# Reading an Interface One Mutation at a Time: A Nanobody on a Bacterial SMI1/KNR4 Family Protein

The target is a bacterial protein of the SMI1/KNR4 family, possibly one domain of a longer chain. Many bacterial members of this family are immunity proteins that protect cells from toxins.

Target sequence: MNNYQELLPTGYQWVKKQSIFGYEPFSQLQPWYLLSEEKIFWVHKNWRTDKKILVFAQRQDCDSLAGINFDENLNEFNEIYLIQGWTPEGFEIIETYKTFWEWFKSVIDDIQEWVEVE

The binder is a nanobody, a single antibody domain that reaches its target mainly through three loops, CDR1, CDR2 and CDR3. Residues are numbered sequentially along the chain, not by an antibody scheme.

Starting nanobody sequence: DVQLVESGGGSVQAGGSLRLSCAASGKTSSIYAMGWFRQAPGKEREGVAAGYTISGKTYYADSVKGRFTVSLDNAENTVYLQMNSLKPEDTALYYCAAAEFGFPGGNRGDNIDYWGQGTQVTVSS

Predicted complex (target, then binder):
């Protein structure tokens, strides 16, 4: 059983409560998707790293993931990491956001770009 | 509900070429990424190449860049892997993979929705 609810920040809980997310076949945050509970995962289970990062979102159109950074005692640092897994090192953090809300603002920028490219 | 069938594996001399195919069937309308992973005996499975259907973006493991090309035929729900300048180190069981929302495990292949059964590629020196 994956029970990540208490580890997820208040901003994530608010977004989820508003039903501002999507599953198949549509996301209200396209190109970003919040991962369903069964697909949320720790990076240290998937990559050779000792970092405790809980991945909760991904882009559907490219290799970009968002995860919450924790210390070794699983205390939240409020940082959100943008991660890529198709790199020479196999796992890279390519951007850091101070809070969930700073990351969510960047999601809005990505949505704008997505809508305007048509 | 999606089935993946690989083909095109076989044996080849070093420096040779092979082309792998993977056809998807079933409920394929929500597949947004397809790709190839491989596993050599005694090694961990690793990502080889991936393609995203909507954006057309492609990704490659560093060890195969310039030698392998992934391509997608969206009309046929088929992904291809053109493998050129093959080396003995490319010997592995090659798996087709498909995902509804991309590959959240990146080139390690964790949390992938659909896998093929694999096709063997053997490169002799």
């Amino acid at each position: 059983m994956n029970n990540y609810q208490e580890l997820l920040p208040t901003g994530y809980q608010w977004v989820k409560k508003q039903s501002i997310f999507g599953y198949e076949p549509f996301s209200q945050l396209q190109p970003w998707y919040l991962l369903s509970e069964e697909k949320i995962f720790w990076v240290h289970k998937n990559w050779r790293t000792d970092k405790k990062i809980l991945v909760f979102a991904q882009r559907q159109d490219c290799d970009s993931l968002a995860g919450i950074n924790f210390d070794e005692n699983l205390n939240e640092f409020n940082e959100i990491y943008l991660i890529q897994g198709w790199t020479p090192e196999g796992f890279e953090i390519i951007e850091t956001y101070k809070t969930f809300w700073e990351w969510f603002k960047s999601v809005i920028d990505d949505i704008q770009e997505w809508v305007e490219v048509e | 509900d999606v089935q993946l069938v690989e083909s095109g594996g076989g044996s080849v001399q070093a420096g040779g070429s092979l082309r792998l195919s993977c056809a998807a069937s079933g409920k394929t309308s929500s597949i947004y990424a397809m790709g190839w992973f491989r596993q050599a005996p005694g090694k961990e499975r690793e990502g080889v190449a991936a393609g995203y259907t909507i954006s057309g973006k492609t990704y490659y493991a560093d060890s195969v860049k310039g030698r392998f090309t992934v391509s997608l035929d969206n009309a046929e729900n088929t992904v291809y892997l053109q493998m050129n300048s093959l080396k003995p180190e490319d010997t592995a069981l090659y798996y087709c993979a498909a995902a509804e929302f991309g590959f959240p495990g990146g080139n390690r292949g964790d949390n992938i929705d659909y896998w093929g059964q694999g096709t063997q590629v053997t490169v002799s020196s």

The site on the target mixes strands and loops, with some helix. It offers aromatic surface (Y33, F41, W47, W86, W114), charged side chains (E24, K39, R48, R59, D61, D63) and exposed backbone. In the starting model, CDR2 lies over the stretch from Q60 to D63 and reaches W86 and W114. CDR3 runs past Q58, F41, N46 and W47, while Y32 of CDR1 rests on Q60.

All structures and outcomes described here are computed by a prediction model; none has been measured in an experiment. Each design is compared with the reference, the best design so far, and replaces it only if it is predicted to be better.

1. The first design carries the mutation G102->K in CDR3. G102 has no side chain and makes only slight contact with target residue Q58. The modelled interface deteriorates sharply, and the reference stays as it was. The model does not settle on a placement for K102, so there are no new contacts to describe. A likely reason is size: a long side chain now has to fit where there was none.

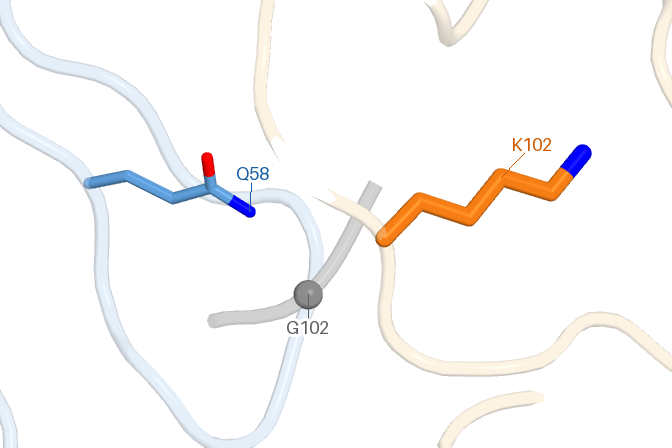
G102->K in CDR3 of the binder, near target residue Q58, with the old side chain in gray, the new one in orange and the target in blue. These views use one predicted model apiece and draw its polar contacts as dashes; only those that persist from model to model count as bonds in the text.

2. The next mutation is Y59->W in CDR2. The side chain of Y59 hydrogen-bonds to the backbone of target residue D63 and packs against D63 and W86. Predicted binding is greatly reduced, so the reference keeps its tyrosine. No reliable position emerges for W59. Tryptophan is aromatic too, but it is bulkier and lacks the tyrosine hydroxyl, and either difference may matter.

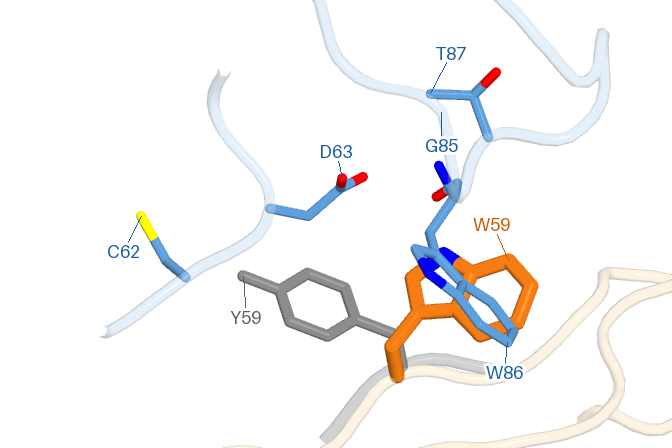
Y59->W in CDR2, laid onto the earlier design's pose, with target residues C62, D63, G85, W86 and T87.

3. R108->G removes a whole side chain from CDR3. R108 hydrogen-bonds to the backbone of target residue N46 and packs on W47, although it also sits close to R48, which has the same charge. The mutation is predicted to weaken binding severely, and the reference is unchanged. The new loop has no dependable placement. Glycine can supply neither the packing nor the side-chain hydrogen bond, which probably outweighs any relief from the nearby like charge.

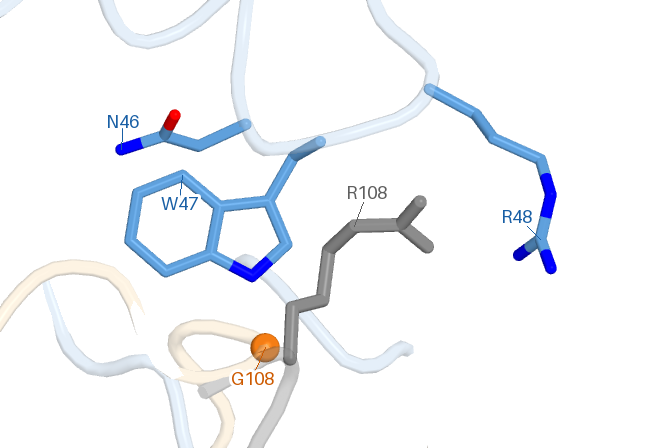
R108->G in CDR3, laid onto the earlier design's pose, with target residues N46, W47 and R48.

4. D110->S exchanges a charged CDR3 residue for a small, neutral, polar one. D110 packs against target residue N46. The modelled interface improves clearly, and this design becomes the new reference, with S110 carried forward. S110 now forms a hydrogen bond with N46, a polar partner for a polar side chain, and that bond is the likeliest source of the gain.

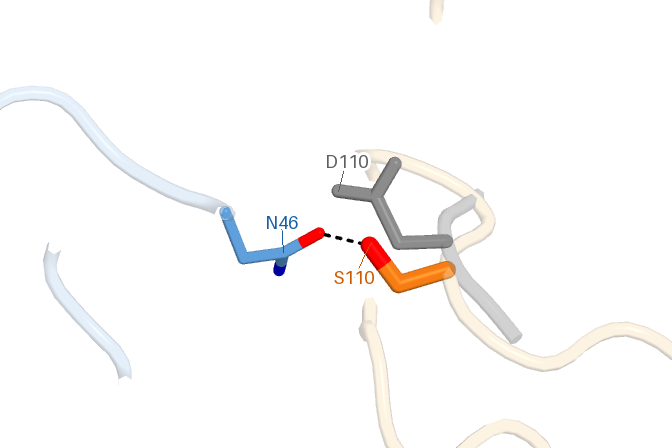
D110->S in CDR3, facing target residue N46.

5. Y52->R alters the middle of CDR2. In the reference, Y52 packs across target residues Q60, D61 and C62. With arginine there, predicted binding falls steeply, and the reference stands. R52 is not confidently placed. An arginine might have been expected to pair with D61, but it gives up the aromatic ring that covers this stretch, and the loss of that ring is the probable cause.

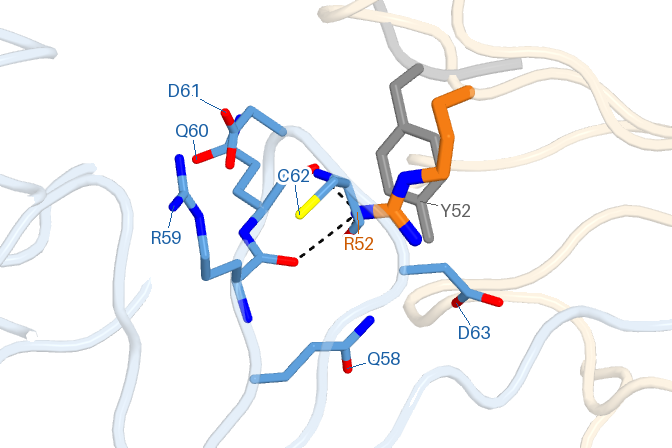
Y52->R in CDR2, near target residues Q58, R59, Q60, D61, C62 and D63.

6. Two mutations come together here: A50->I in CDR2 and F103->D in CDR3. A50 packs on target residue W86, and F103 has light contact with Q58 and W86. The pair is predicted to weaken binding by a wide margin, so neither is kept. Neither new residue has a trustworthy position. Isoleucine adds bulk, and aspartate swaps an aromatic ring for a charge. Either could be harmful, and this design cannot separate them.

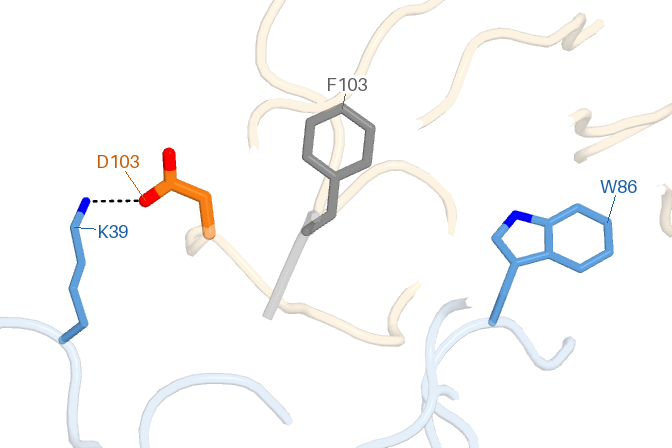
F103->D in CDR3, with target residues K39 and W86.

7. E100->D shortens an acidic CDR3 side chain by one carbon while keeping its charge. E100 has no steady contact with the target in the reference. Predicted binding is essentially unchanged, and the reference is retained. D100 makes no steady contact either. Elsewhere, the side chain of N107 gains a hydrogen bond to the backbone of target residue T87, without a visible benefit. A small change at a position that touches little would be expected to matter little.

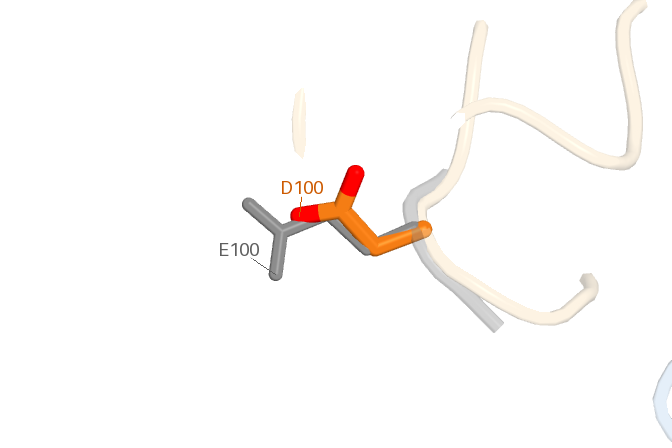
E100->D in CDR3, where no target residue lies close enough to be drawn.

8. Y59->F returns to the CDR2 tyrosine and removes only its hydroxyl group. Y59 packs on target residues C62, D63 and W86, and its side chain hydrogen-bonds to the backbone of D63. The modelled interface deteriorates markedly, and the tyrosine stays in the reference. F59 keeps all three packing contacts but loses the hydrogen bond. This is an informative comparison: the lost bond is the evident difference, so the hydroxyl appears to matter as well as the ring.

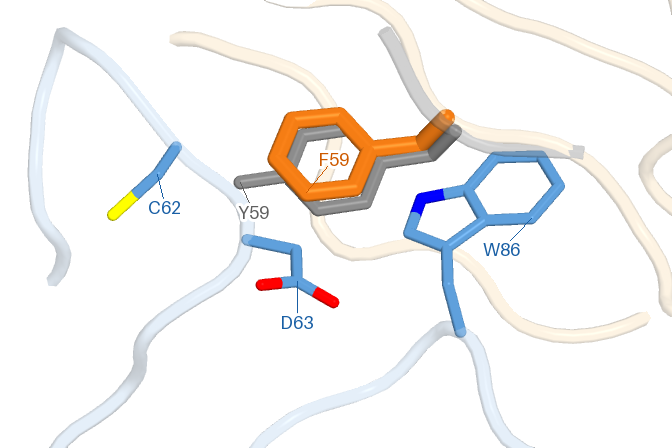
Y59->F in CDR2, against target residues C62, D63 and W86.

9. G106->I and R108->D are introduced together in CDR3. G106 lightly touches target residues W47, G85 and W86; R108 packs on N46 and lies near the like-charged R48. Predicted binding drops heavily, and the reference remains. The model finds no firm position for either residue. An acidic side chain might have suited R48, yet no benefit appears. The bulk of isoleucine or the loss of arginine's long side chain could be responsible, and the effects remain entangled.

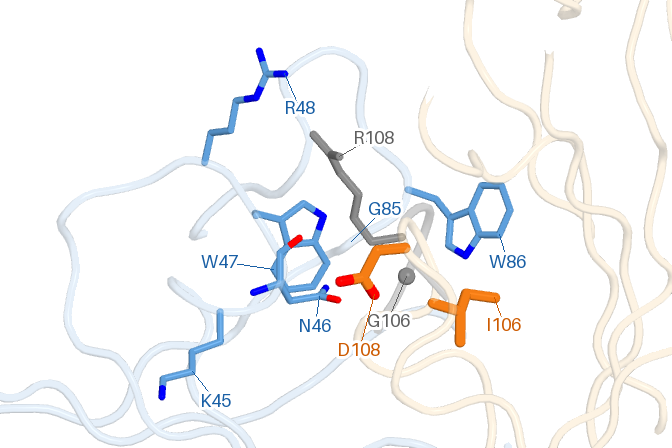
G106->I and R108->D in CDR3, laid onto the earlier design's pose, with target residues K45, N46, W47, R48, G85 and W86.

10. This design combines S110->L and N111->V, replacing two polar CDR3 residues with greasy ones. S110 hydrogen-bonds to target residue N46, and the side chain of N111 hydrogen-bonds to the backbone of K39. The pair is predicted to weaken binding strongly; S110 and N111 both stay. No new contacts can be read with confidence. Neither leucine nor valine has a side chain that can hydrogen-bond, which plausibly explains the loss, though not how it divides between them.

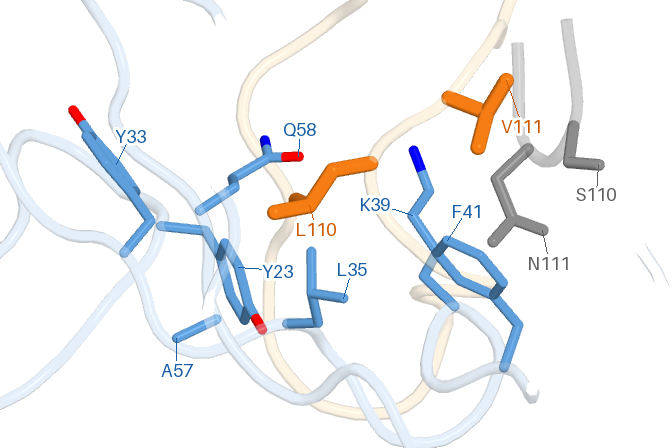
S110->L and N111->V in CDR3, laid onto the earlier design's pose, with target residues Y23, Y33, L35, K39, F41, A57 and Q58.

11. G105->F and R108->G form another CDR3 pair. G105 only grazes target residue W47, while R108 packs on N46 near R48. The modelled interface becomes far worse, and the reference is kept. Neither replacement is placed reliably. R108->G was also damaging alone in the starting design, so it may account for much of the drop; the effect of the large phenylalanine cannot be isolated.

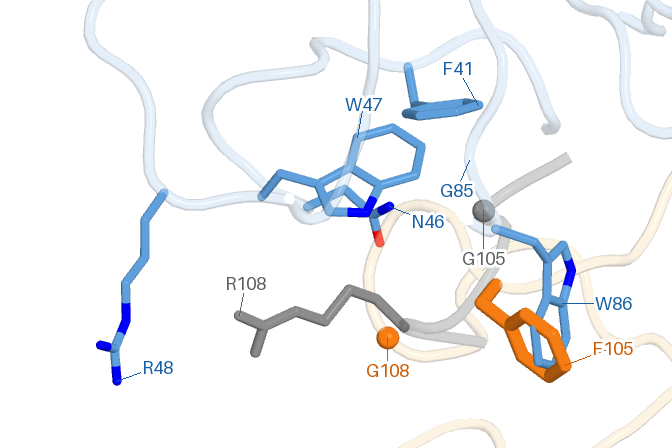
G105->F and R108->G in CDR3, laid onto the earlier design's pose, with target residues F41, N46, W47, R48, G85 and W86.

12. Y32->R in CDR1 is paired with K57->R in CDR2. Y32 packs on target residue Q60, and K57 has slight contact with D61 and C62. Together they are predicted to strengthen binding greatly, and both arginines enter the new reference. R32 now packs on P25 and Y33, and its side chain hydrogen-bonds to Y33 and to the backbone of P25. R57 forms a salt bridge with D61 and packs on C62, despite the nearby R59. In CDR3, F101 shifts from Y23 to L35 and K39, and the backbone of F103 hydrogen-bonds to W86. The added polar and charged contacts probably help, but the credit cannot be divided.

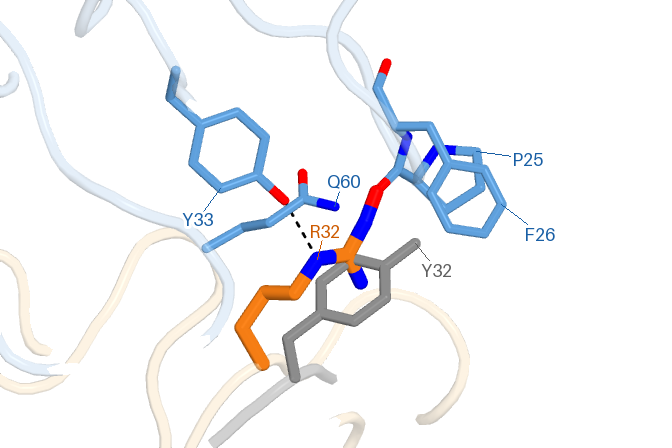
Y32->R in CDR1, near target residues P25, F26, Y33 and Q60.

13. I54->V in CDR2 accompanies G105->K in CDR3. I54 packs on target residue W114, and the backbone of G105 hydrogen-bonds to N46. Predicted binding is reduced severely, and the reference holds. Neither new residue is modelled with confidence. Valine is only slightly smaller than isoleucine, whereas lysine adds a long charged chain to a glycine. The second change looks the more disruptive, but that is a guess from size alone.

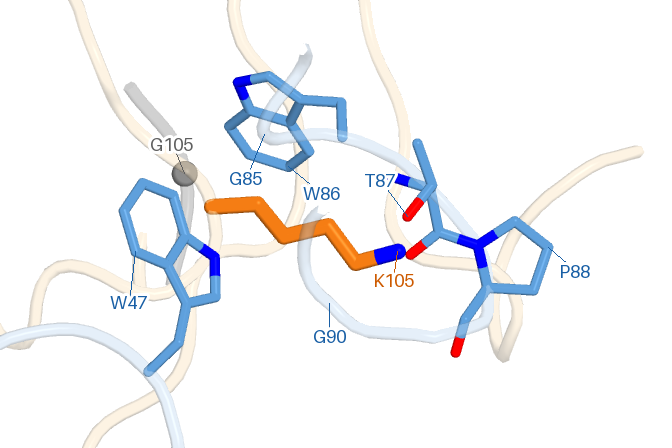
G105->K in CDR3, laid onto the earlier design's pose, with target residues W47, G85, W86, T87, P88 and G90.

14. G102->L tests the CDR3 glycine again, this time with an uncharged side chain. G102 still has only faint contact with target residue Q58. The modelled interface deteriorates greatly, so glycine remains. L102 has no settled placement. Since lysine and leucine both fail here in the predictions, charge alone cannot explain the problem; added size is the simpler reading.

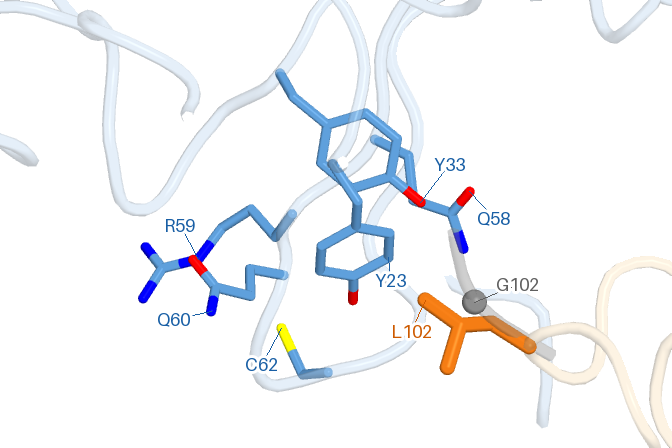
G102->L in CDR3, with target residues Y23, Y33, Q58, R59, Q60 and C62.

15. S110->D restores the original aspartate within the improved design. S110 packs on target residues F41 and N46 and hydrogen-bonds to N46 through both its side chain and its backbone. The reversal is predicted to weaken binding substantially, and the reference keeps serine. D110 is not placed confidently. The result agrees with the earlier gain from D110->S: a small neutral side chain seems to suit N46 better than a charged one.

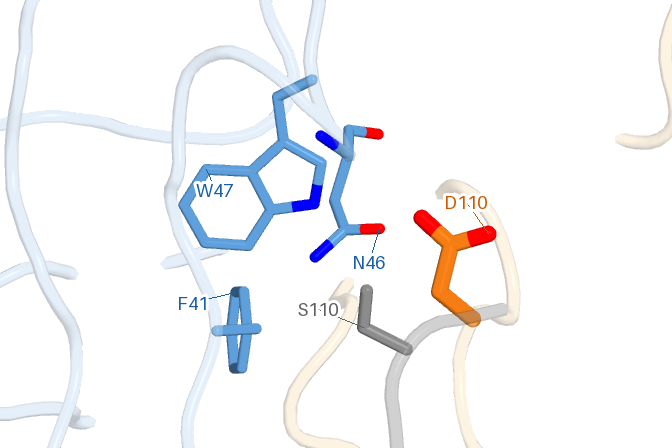
S110->D in CDR3, near target residues F41, N46 and W47.

16. Y52->A trims the CDR2 tyrosine to a single methyl group. Y52 now hydrogen-bonds to target residue Q58 as well as packing on Q60, D61 and C62. Predicted binding declines sharply, and the tyrosine is retained. No clear pose is found around A52. Alanine has neither the ring nor the hydroxyl, and the loss of the ring is common to this design and the earlier arginine one.

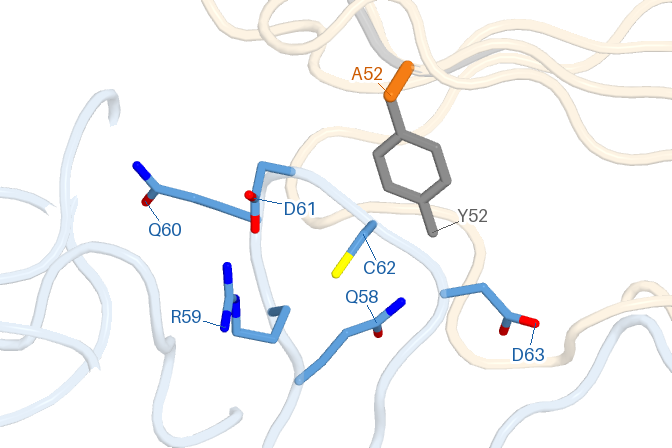
Y52->A in CDR2, laid onto the earlier design's pose, with target residues Q58, R59, Q60, D61, C62 and D63.

17. R32->M in CDR1 is joined by G109->R in CDR3. R32 packs on target residues P25 and Y33 and hydrogen-bonds to Y33 and the backbone of P25; the backbone of G109 hydrogen-bonds to N46. The modelled interface worsens dramatically, and both original residues stay. Neither replacement has a dependable position. Methionine cannot replace arginine's hydrogen bonds, while arginine adds much bulk at 109. Either may be at fault.

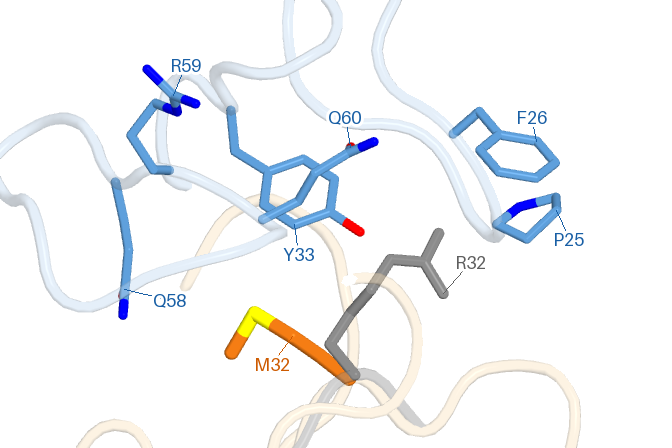
R32->M in CDR1, laid onto the earlier design's pose, with target residues P25, F26, Y33, Q58, R59 and Q60.

18. Y59->L in CDR2 is combined with N111->D in CDR3. Y59 packs on target residues C62, D63 and W86 and hydrogen-bonds to the backbone of D63; N111 packs on K39 and F41, with its side chain hydrogen-bonded to the backbone of K39. The pair is predicted to weaken binding badly, and the reference does not change. Neither new side chain is confidently placed. Leucine lacks both ring and hydroxyl, a likely handicap, but the share due to N111->D is unknown.

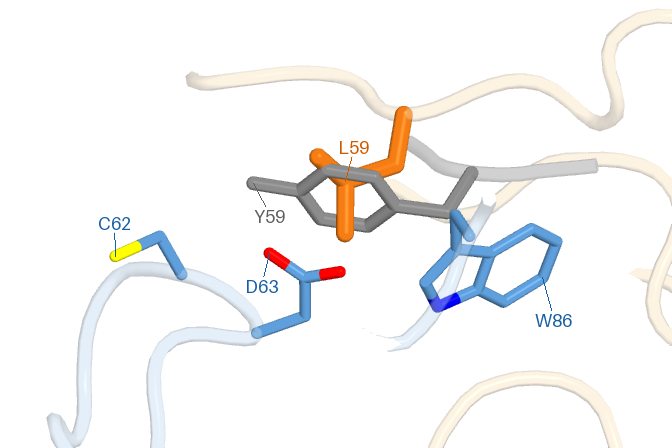
Y59->L in CDR2, with target residues C62, D63 and W86.

The best design overall is therefore the reference set by Y32->R and K57->R on top of D110->S. Its interface is predicted to be far better than that of the starting nanobody, though the model is only moderately confident in it.

Final nanobody sequence: DVQLVESGGGSVQAGGSLRLSCAASGKTSSIRAMGWFRQAPGKEREGVAAGYTISGRTYYADSVKGRFTVSLDNAENTVYLQMNSLKPEDTALYYCAAAEFGFPGGNRGSNIDYWGQGTQVTVSS

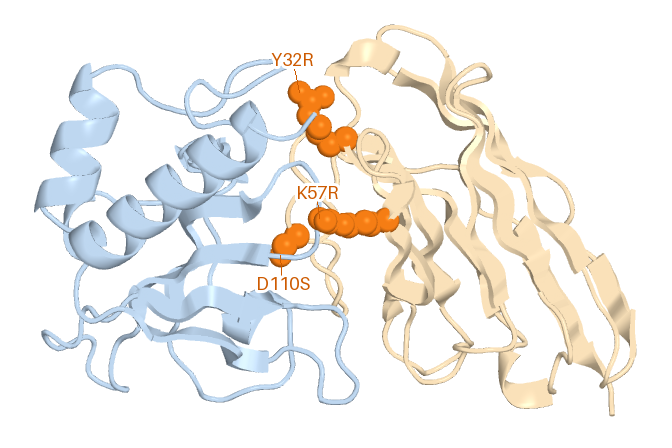
The final complex, with the target in pale blue, the binder in pale orange and the side chains that differ from the start shown as orange spheres.

What does this target want from a binder? In CDR2, the predictions favor tyrosine at 59, where packing on W86 goes with a hydrogen bond to the backbone of D63; even phenylalanine is a poor substitute. They also favor tyrosine at 52, whose ring covers Q60, D61 and C62.

In CDR3, arginine at 108 is favored over glycine, and aspartate fared no better in a paired design. Serine at 110 is supported from both directions: a small, neutral, polar residue suits N46 better than aspartate. G102 should stay small, since both larger side chains tried there were damaging. Position 100 appears tolerant, at least between glutamate and aspartate.

Other lessons carry more doubt because mutations came in pairs. Arginines at 32 and 57 are favored together, reaching P25, Y33 and D61. Bulk at G105, G106 or G109, and loss of the asparagine at 111, appeared only in designs that fared badly, so caution is sensible. The same holds for changes at A50, I54 and F103.

Some modelled contacts were never tested, such as the salt bridge from D113 to K39 and the packing of P104 on F41, W47 and L65. Keeping them is reasonable, but their importance remains open. Overall, the predictions favor aromatic residues with a hydroxyl in CDR2, well-matched polar and charged groups around them, and a compact, glycine-rich CDR3. They disfavor bulk in its tight turns and the loss of side chains that hydrogen-bond to the target.